Engineer: The target is the addiction module toxin RelE from Collinsella, possibly a single domain of it. Target sequence: MACEVLLSDTARHQRDAIILFLTEDARATQRASAFIDELDEVIARLAAYPEFYPLARDEKLARNGYRKANVAGYIVLHRHVDNRVYITNIFHERQDYARLV
The starting design is a minibinder of 84 residues: MTRLEELLIALKLEGISLFAVGFRFVHQVNKRLRQIPEAAGDGERVAELKRQIAQIVEDTAQEVKDILKRMAELIKQIKEEAGR

Predicted complex (target, then binder):
């Protein structure tokens, strides 16, 4: 049985803001489509293999079980608890994500 | 930040979500629709693509319903706060 993958309110808002940002530049619309497809792929992967992606390199995050996947230049921060995966944040890979969490 | 300002920001975030769900829906449906002519003659593949589209429709309908529900509640609170 596939693991349930859930987005936090924060991650949902971040996903949606990224989509809006990417669609606001006509030359970046293809990136919005790629972001959607790659995020769908990560979600499907996590449902089947909840610990597929590596632990975050940040020691604080790793100790708390946070893992990260890269989606079109964005980090998908998540952790596996019981039979669920919680996607907690989605943010640009160049951001100081230690400050974001 | 005032309570009214916080409520307005929350409403804006739901508006962004409403835009994003629309864009995602069109993208996901078009992706499958384009594959149906390519699968002509493979009835099992066509049936699977149609099932995927039906699932996308169901999921999108629920997500839109949830967004609108949250927006309606925020609008109610904004009206109450603005009337104080």
């Amino acid at each position: 049985m596939a693991c349930e993958v859930l987005l936090s309110d924060t991650a949902r808002h971040q996903r949606d803001a990224i989509i809006l940002f990417l669609t606001e530049d006509a030359r970046a619309t293809q990136r919005a489509s790629a972001f959607i497809d790659e995020l769908d792929e990560v979600i499907a992967r996590l449902a089947a293999y909840p610990e597929f992606y590596p632990l975050a390199r940040d020691e604080k995050l790793a100790r708390n079980g946070y893992r990260k996947a890269n989606v079109a230049g964005y980090i998908v921060l998540h952790r596996h608890v019981d039979n669920r995966v919680y996607i907690t944040n989605i943010f640009h890979e160049r951001q100081d994500y230690a400050r974001l969490v | 930040m005032t309570r009214l300002e916080e409520l307005l920001i929350a409403l804006k975030l739901e508006g962004i979500s409403l835009f994003a769900v629309g864009f995602r829906f069109v993208h996901q449906v078009n992706k499958r629709l384009r594959q149906i002519p390519e699968a002509a003659g493979d009835g099992e593949r066509v049936a699977e693509l149609k099932r995927q589209i039906a699932q996308i429709v169901e999921d999108t309908a629920q997500e839109v319903k949830d967004i609108l529900k949250r927006m309606a509640e925020l609008i109610k609170q904004i009206k109450e706060e603005a009337g104080r």
The structures and the binding changes discussed here all come from a computational model; none of them was observed in an experiment.
The first step is the double replacement S17N/Q28S, both in the binder's helix 1. Is binding to the target worse or better with it?

Analyst: Worse, and by a wide margin, in the prediction. In the baseline, the binder's S17 hydrogen-bonds to the target's D16, and its Q28 to the target's D40. With both replaced, the model no longer places the binder reliably, so the new contacts can't be read. N17 is still polar but larger than serine, and S28 is shorter than glutamine, so either could plausibly disturb its hydrogen bond. The step doesn't separate them. The baseline stays the starting design.

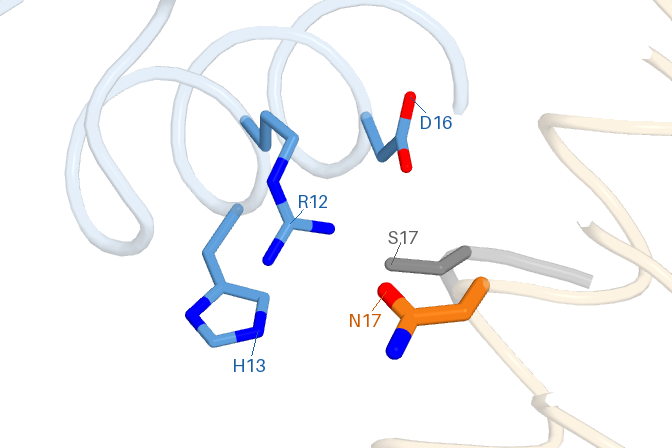
S17N on the binder, with the old side chain in gray, the new one in orange and the target's R12, H13 and D16 in blue. The close-ups each come from a single predicted structure, whose polar contacts are dashed; the discussion ignores those that don't recur across predictions.

Engineer: How does S17A/R24K change affinity for the target? The second position is also on helix 1, one of the binder's positive charges.

Analyst: It probably leaves it about unchanged. A17 has no hydroxyl and only grazes the target's D16. K24 still lies against the target's I36 and near the like-charged R15, but it loses the salt bridge R24 made with D16. The binder's E14 also loses its salt bridge with the target's R12. Despite those losses the prediction hardly moves, which suggests that no single one of these polar contacts is decisive, though two changes could also offset each other. The baseline is unchanged.

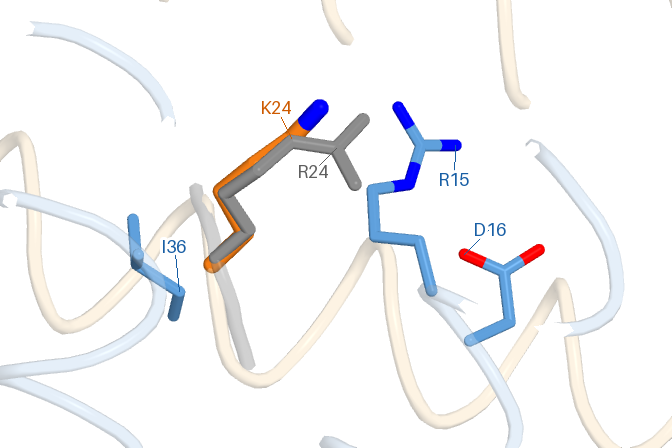
R24K on the binder, with the target's R15, D16 and I36.

Engineer: Should I expect F19Q/H27R to leave binding to the target intact, or change it?

Analyst: Change it, for the worse, and the predicted drop is large. The binder's F19 sits against the target's L20 and T23. Its H27 lies over S33, I36 and D37, with a hydrogen bond to D37. The variant has no dependable modelled placement, so what Q19 and R27 would touch is unknown. Swapping an aromatic ring for a polar amide beside L20 is a likely source of harm, but H27R may share the blame. The baseline stays put.

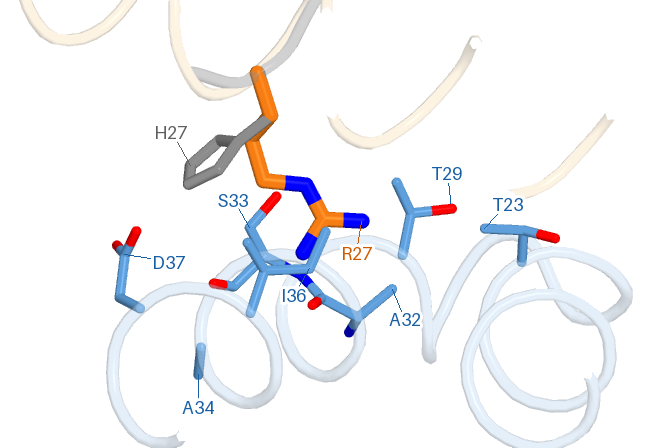
H27R on the binder, laid onto the earlier design's pose, with the target's T23, T29, A32, S33, A34, I36 and D37.

Engineer: Is the E14L/A20Q variant predicted to strengthen or weaken binding to the target?

Analyst: Predicted to weaken it, severely. The binder's E14 pairs with the target's R12 through a salt bridge, and L14 has no charge to do that. A20 is a small residue resting on the target's D16 and I19, and Q20 is much bulkier. The model can't settle where the variant sits. Lost charge and added bulk are both reasonable suspects, and this step can't choose between them. The baseline is kept.

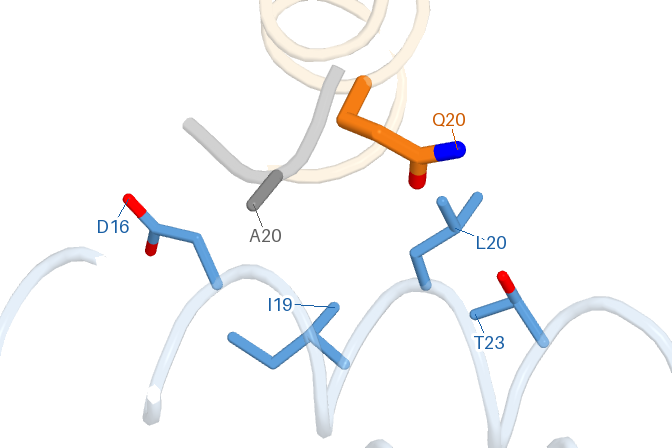
A20Q on the binder, laid onto the earlier design's pose, with the target's D16, I19, L20 and T23.

Engineer: Now F23Q/R70Q, which reaches into helix 2 as well. Is binding to the target worse or better?

Analyst: Much worse, as predicted. The binder's F23 has the broadest greasy contact in the interface, touching the target's I19, T23, T29, A32 and I36. R70, on helix 2, merely sits near the target's R12, a like charge. No trustworthy interface comes out for the variant. Putting a polar side chain among those nonpolar neighbors is the likelier cause, but that is an inference, since R70Q came along with it. The baseline doesn't move.

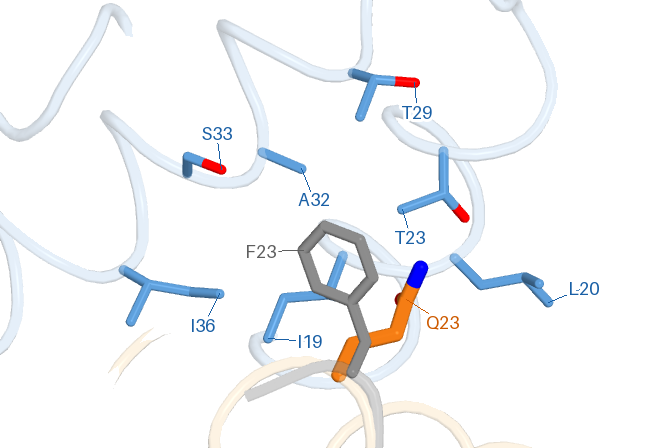
F23Q on the binder, laid onto the earlier design's pose, with the target's I19, L20, T23, T29, A32, S33 and I36.

Engineer: How does S17E/E63A change affinity for the target?

Analyst: It probably lowers it, by a lot. S17 gives up its hydrogen bond to the target's D16 for a negative charge facing that same acid. On helix 2, the binder's E63 forms a salt bridge with the target's R15, which A63 can't make. The modelled position of the variant is too uncertain to read. Repulsion at 17 and a lost ion pair at 63 would both be expected to hurt, in unknown shares. The baseline remains the starting design.

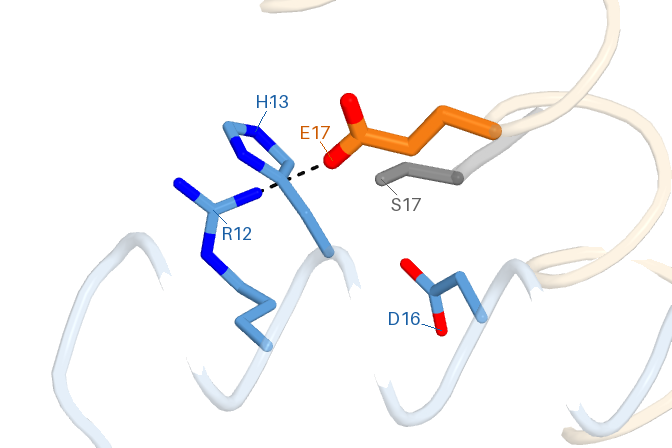
S17E on the binder, with the target's R12, H13 and D16.

Engineer: Should I expect A20W, by itself, to leave binding to the target intact, or change it?

Analyst: Change it, for the worse, with a large predicted loss. The binder's A20 fits closely against the target's D16 and I19. Tryptophan is the largest side chain there is, and with it the model finds no placement worth trusting. The likely reason is size: there seems to be little room between the helices here. The baseline holds.

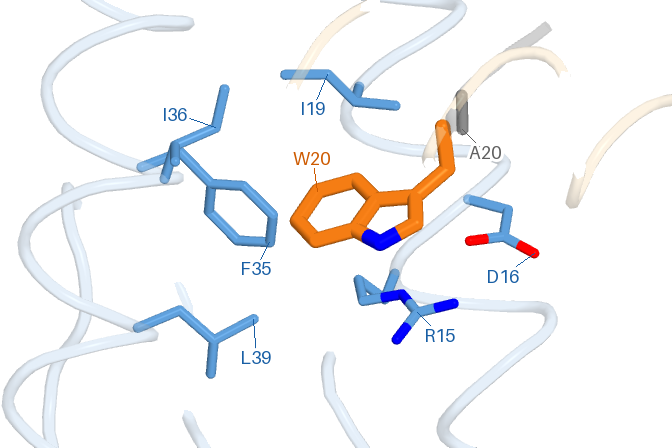
A20W on the binder, with the target's R15, D16, I19, F35, I36 and L39.

Engineer: Is the S17D variant predicted to strengthen or weaken binding to the target? It is a single replacement, close to serine in size.

Analyst: Predicted to weaken it, strongly. S17 offers the target's D16 a neutral hydrogen-bonding partner, while D17 brings a second negative charge to the same spot. The variant's contacts can't be read with any confidence, but repulsion between the two acids is a sensible inference. With nothing else altered, the loss belongs to this replacement. The baseline stays.

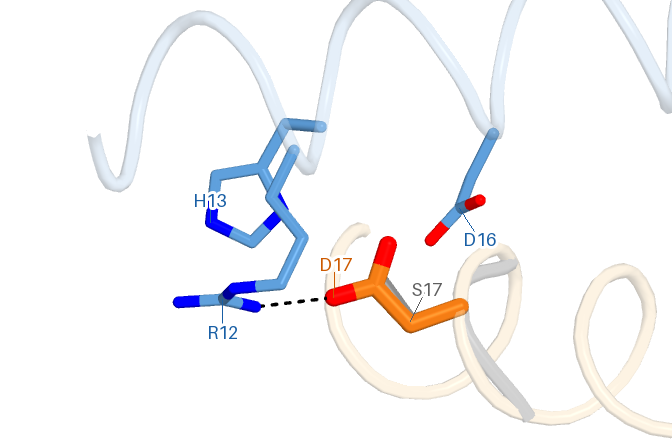
S17D on the binder, with the target's R12, H13 and D16.

Engineer: And S17Y, which keeps a hydroxyl but adds a ring? Is binding to the target worse or better?

Analyst: Worse, by prediction, though the interface can still be read. Y17 lies against the target's H13 and D16, but the hydrogen bond to D16 is gone. The neighbors shift too: the binder's L13 leaves H13, E14 loses its salt bridge with R12, and I16 leaves D16. R24 gains contact with R15 and I19, and Q28 with I36. The ring's bulk probably displaces its neighbors, and the new contacts don't make up for it. The baseline is as before.

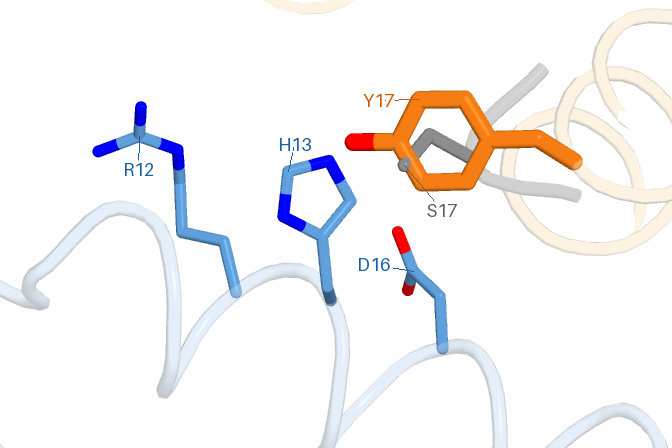
S17Y on the binder, with the target's R12, H13 and D16.

Engineer: How does V21A change affinity for the target? That position is on helix 1 but turned away from the target.

Analyst: It probably raises it. Neither V21 nor A21 has a lasting contact with the target, so the contacts don't explain the gain. Alanine suits a helix better than valine does, so a steadier helix 1 is possible, but that is only a guess. V21A is carried forward, and the baseline now includes it.

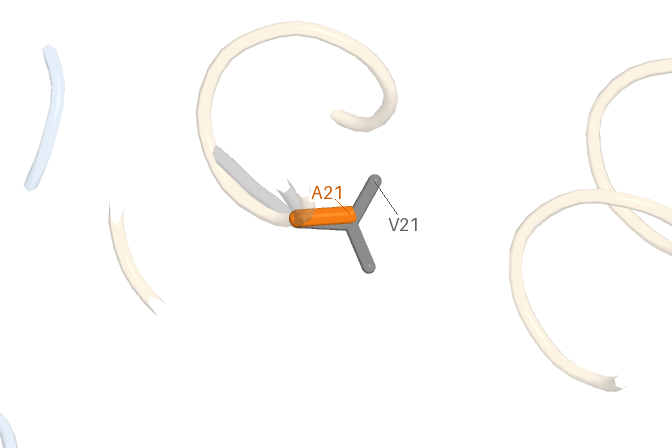
V21A on the binder, with no target residue close enough to be drawn.

Engineer: On that new baseline, should I expect E14Y/R24K to leave binding to the target intact, or change it?

Analyst: Change it, for the worse, as predicted. In this baseline the binder's E14 only brushes the target's R12 and H13. Y14 settles against H13, and K24 keeps its contact with I36 and adds I19, still near the like-charged R15. So contact is gained, yet the prediction falls. Losing the negative charge near R12 may be part of it, but the pair isn't separated. The baseline keeps E14 and R24.

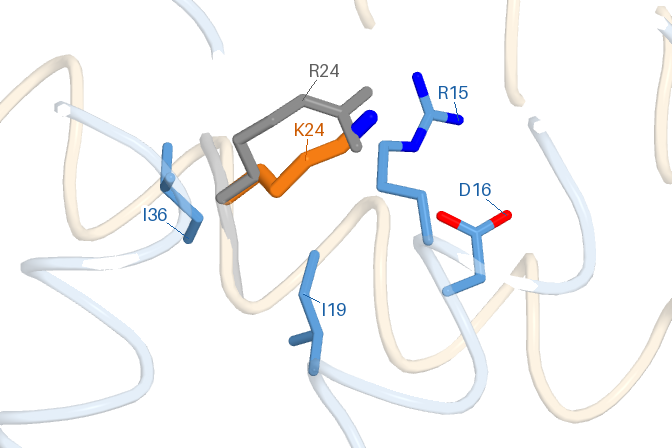
R24K on the binder, with the target's R15, D16, I19 and I36.

Engineer: Is the S17Q/K31S variant predicted to strengthen or weaken binding to the target?

Analyst: Predicted to weaken it, heavily. Beyond the S17 hydrogen bond to the target's D16, this step puts at risk the salt bridge between the binder's K31 and the target's D37. Serine has no charge to replace it, and Q17 is longer than serine. No reliable arrangement is predicted for the variant. Either change could plausibly do damage, and neither is isolated. The baseline is unchanged.

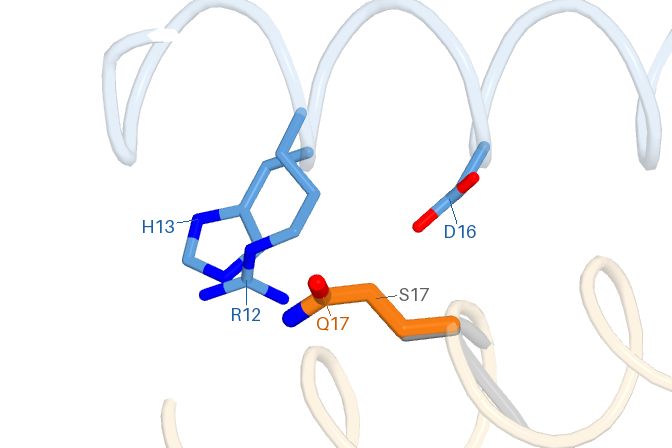
S17Q on the binder, laid onto the earlier design's pose, with the target's R12, H13 and D16.

Engineer: Take E14D/F19M: a shorter acid, and a flexible nonpolar chain in place of a ring. Is binding to the target worse or better?

Analyst: Worse, in the prediction. M19 keeps the target's L20 but loses T23, and D14 has no steady contact with the target. S17 does gain contact with D16. Methionine is nonpolar yet has no aromatic ring, so the ring at 19 may matter for more than greasiness. E14D could contribute too. The baseline stays with E14 and F19.

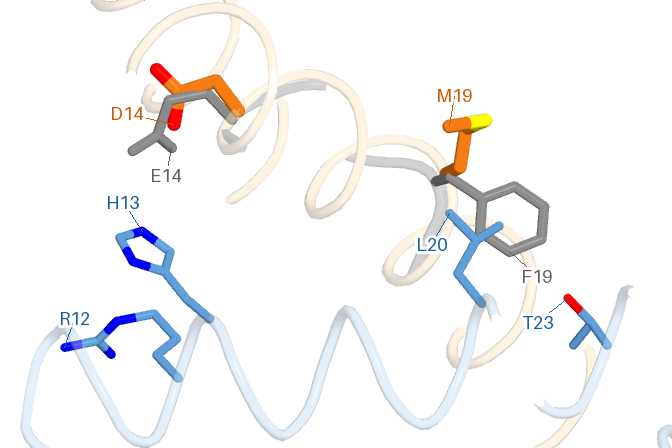
F19M and E14D on the binder, with the target's R12, H13, L20 and T23.

Engineer: How does S17A/K50I change affinity for the target? Position 50 is on helix 2, with no steady target contact.

Analyst: It probably lowers it, and sharply. A17 can't form the side-chain hydrogen bond to the target's D16, and the model gives no firm placement for the variant. Yet S17A alongside R24K, on the starting design, cost almost nothing. K50I may therefore be the problem, perhaps by exposing a greasy side chain, but the different baseline leaves that open. Nothing is carried forward.

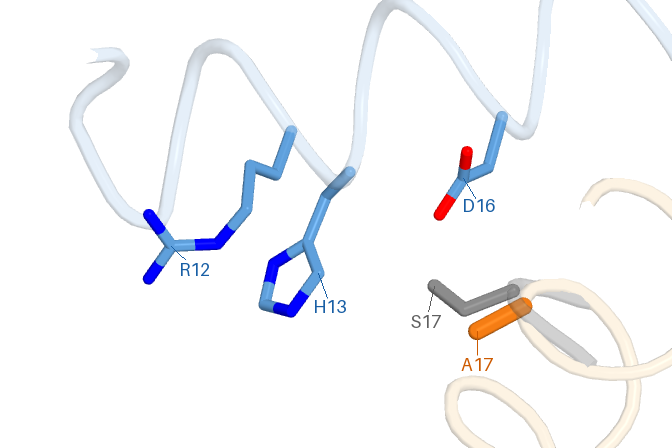
S17A on the binder, with the target's R12, H13 and D16.

Engineer: Should I expect F19Y/E58I to leave binding to the target intact, or change it?

Analyst: Change it, for the better, by prediction. Y19 keeps the contacts with the target's L20 and T23 and adds a hydrogen bond to T23. S17 also gains contact with D16. I58, on helix 2, touches the target no more than E58 did. A ring that adds a hydroxyl near a threonine is an appealing explanation, but E58I came with it and may contribute. Both replacements join V21A in the baseline.

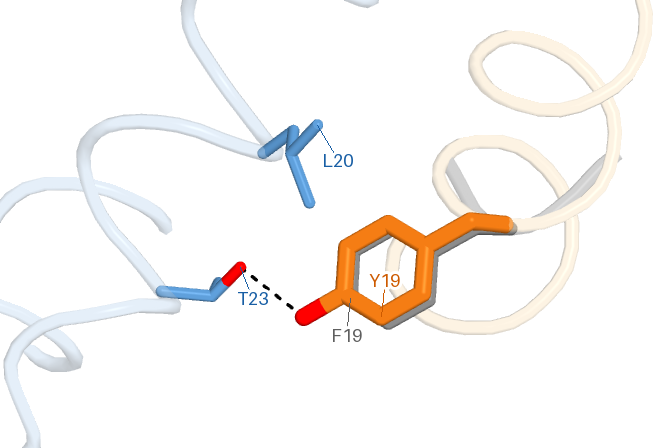
F19Y on the binder, with the target's L20 and T23.

Engineer: Is the I16M variant predicted to strengthen or weaken binding to the target?

Analyst: Predicted to weaken it. The binder's I16 rests on the target's D16 and L20. M16 keeps L20 but trades D16 for A17. The side chain is still nonpolar, so the likely issue is shape: methionine is longer and more flexible than isoleucine. The baseline keeps I16.

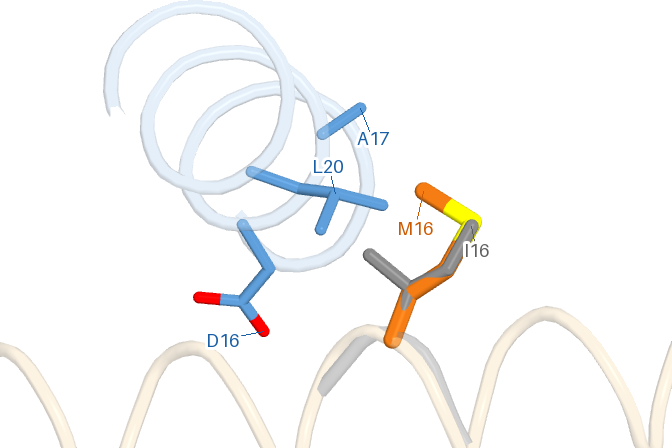
I16M on the binder, with the target's D16, A17 and L20.

Engineer: Back to the small position, with A20M. Is binding to the target worse or better?

Analyst: Far worse, as predicted. A20 touches the target's D16 and I19, and the model can't say dependably where M20 would go. Methionine is nonpolar, like alanine, which again points to size as the probable obstacle. The baseline keeps A20.

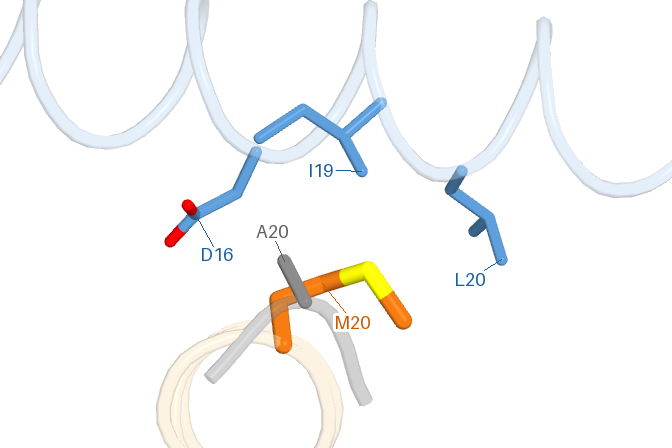
A20M on the binder, with the target's D16, I19 and L20.

Engineer: How does E73R/I75T change affinity for the target? Both are on helix 2.

Analyst: It probably raises it. Neither position has a steady target contact before or after, so the contacts give no direct reason. The one listed change is that the binder's E63 no longer sits close to the like-charged D16 of the target, which might help a little. The two replacements aren't separated, and both enter the baseline.

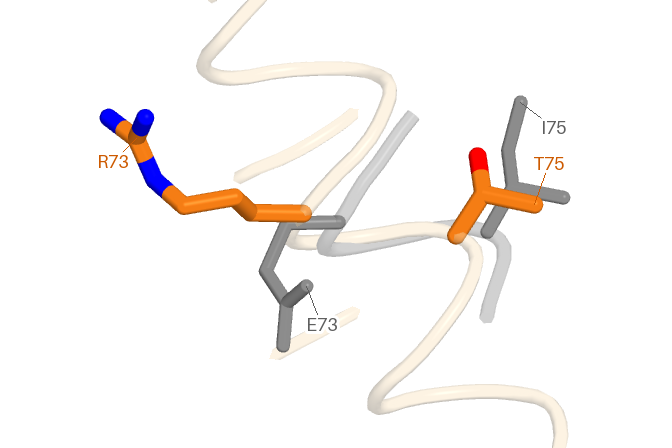
E73R and I75T on the binder, with no target residue close enough to be drawn.

Engineer: Which design is best overall?

Analyst: The current baseline, which carries V21A, F19Y/E58I and E73R/I75T. It is predicted to bind far better than the starting design. Its sequence is: MTRLEELLIALKLEGISLYAAGFRFVHQVNKRLRQIPEAAGDGERVAELKRQIAQIVIDTAQEVKDILKRMARLTKQIKEEAGR

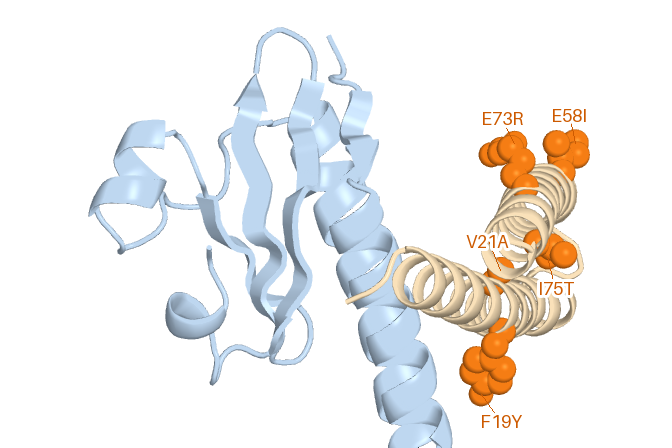
The whole final complex, with the target in pale blue, the binder in pale orange and the side chains that differ from the start as orange spheres.

Engineer: So what does this target want from a binder?

Analyst: The predictions favor a helix 1 with a nonpolar stripe flanked by matched charges. F23 reaches the target's I19, T23, A32 and I36, and should probably stay large and greasy. Position 19 seems to want an aromatic ring, with tyrosine the best seen, though every change there came with a partner. I16 is preferred over methionine.

Position 20 should stay small: tryptophan and methionine each fail badly alone. Position 17, facing the target's D16, favors serine. Aspartate and tyrosine are each worse alone, so avoid negative charge and bulk there. Alanine's record is mixed.

Around that stripe, the contacts suggest keeping E14 near the target's R12, E63 near R15, K31 near D37, and H27 and Q28 hydrogen-bonding to D37 and D40. Those five were only ever changed in pairs, so their individual weight is uncertain. R24 can pair with D16, but lysine there looked tolerable in one pair and not in another.

Finally, positions that don't touch the target still matter. V21A helps alone, and E73R/I75T helps as a pair, for reasons the contacts don't show.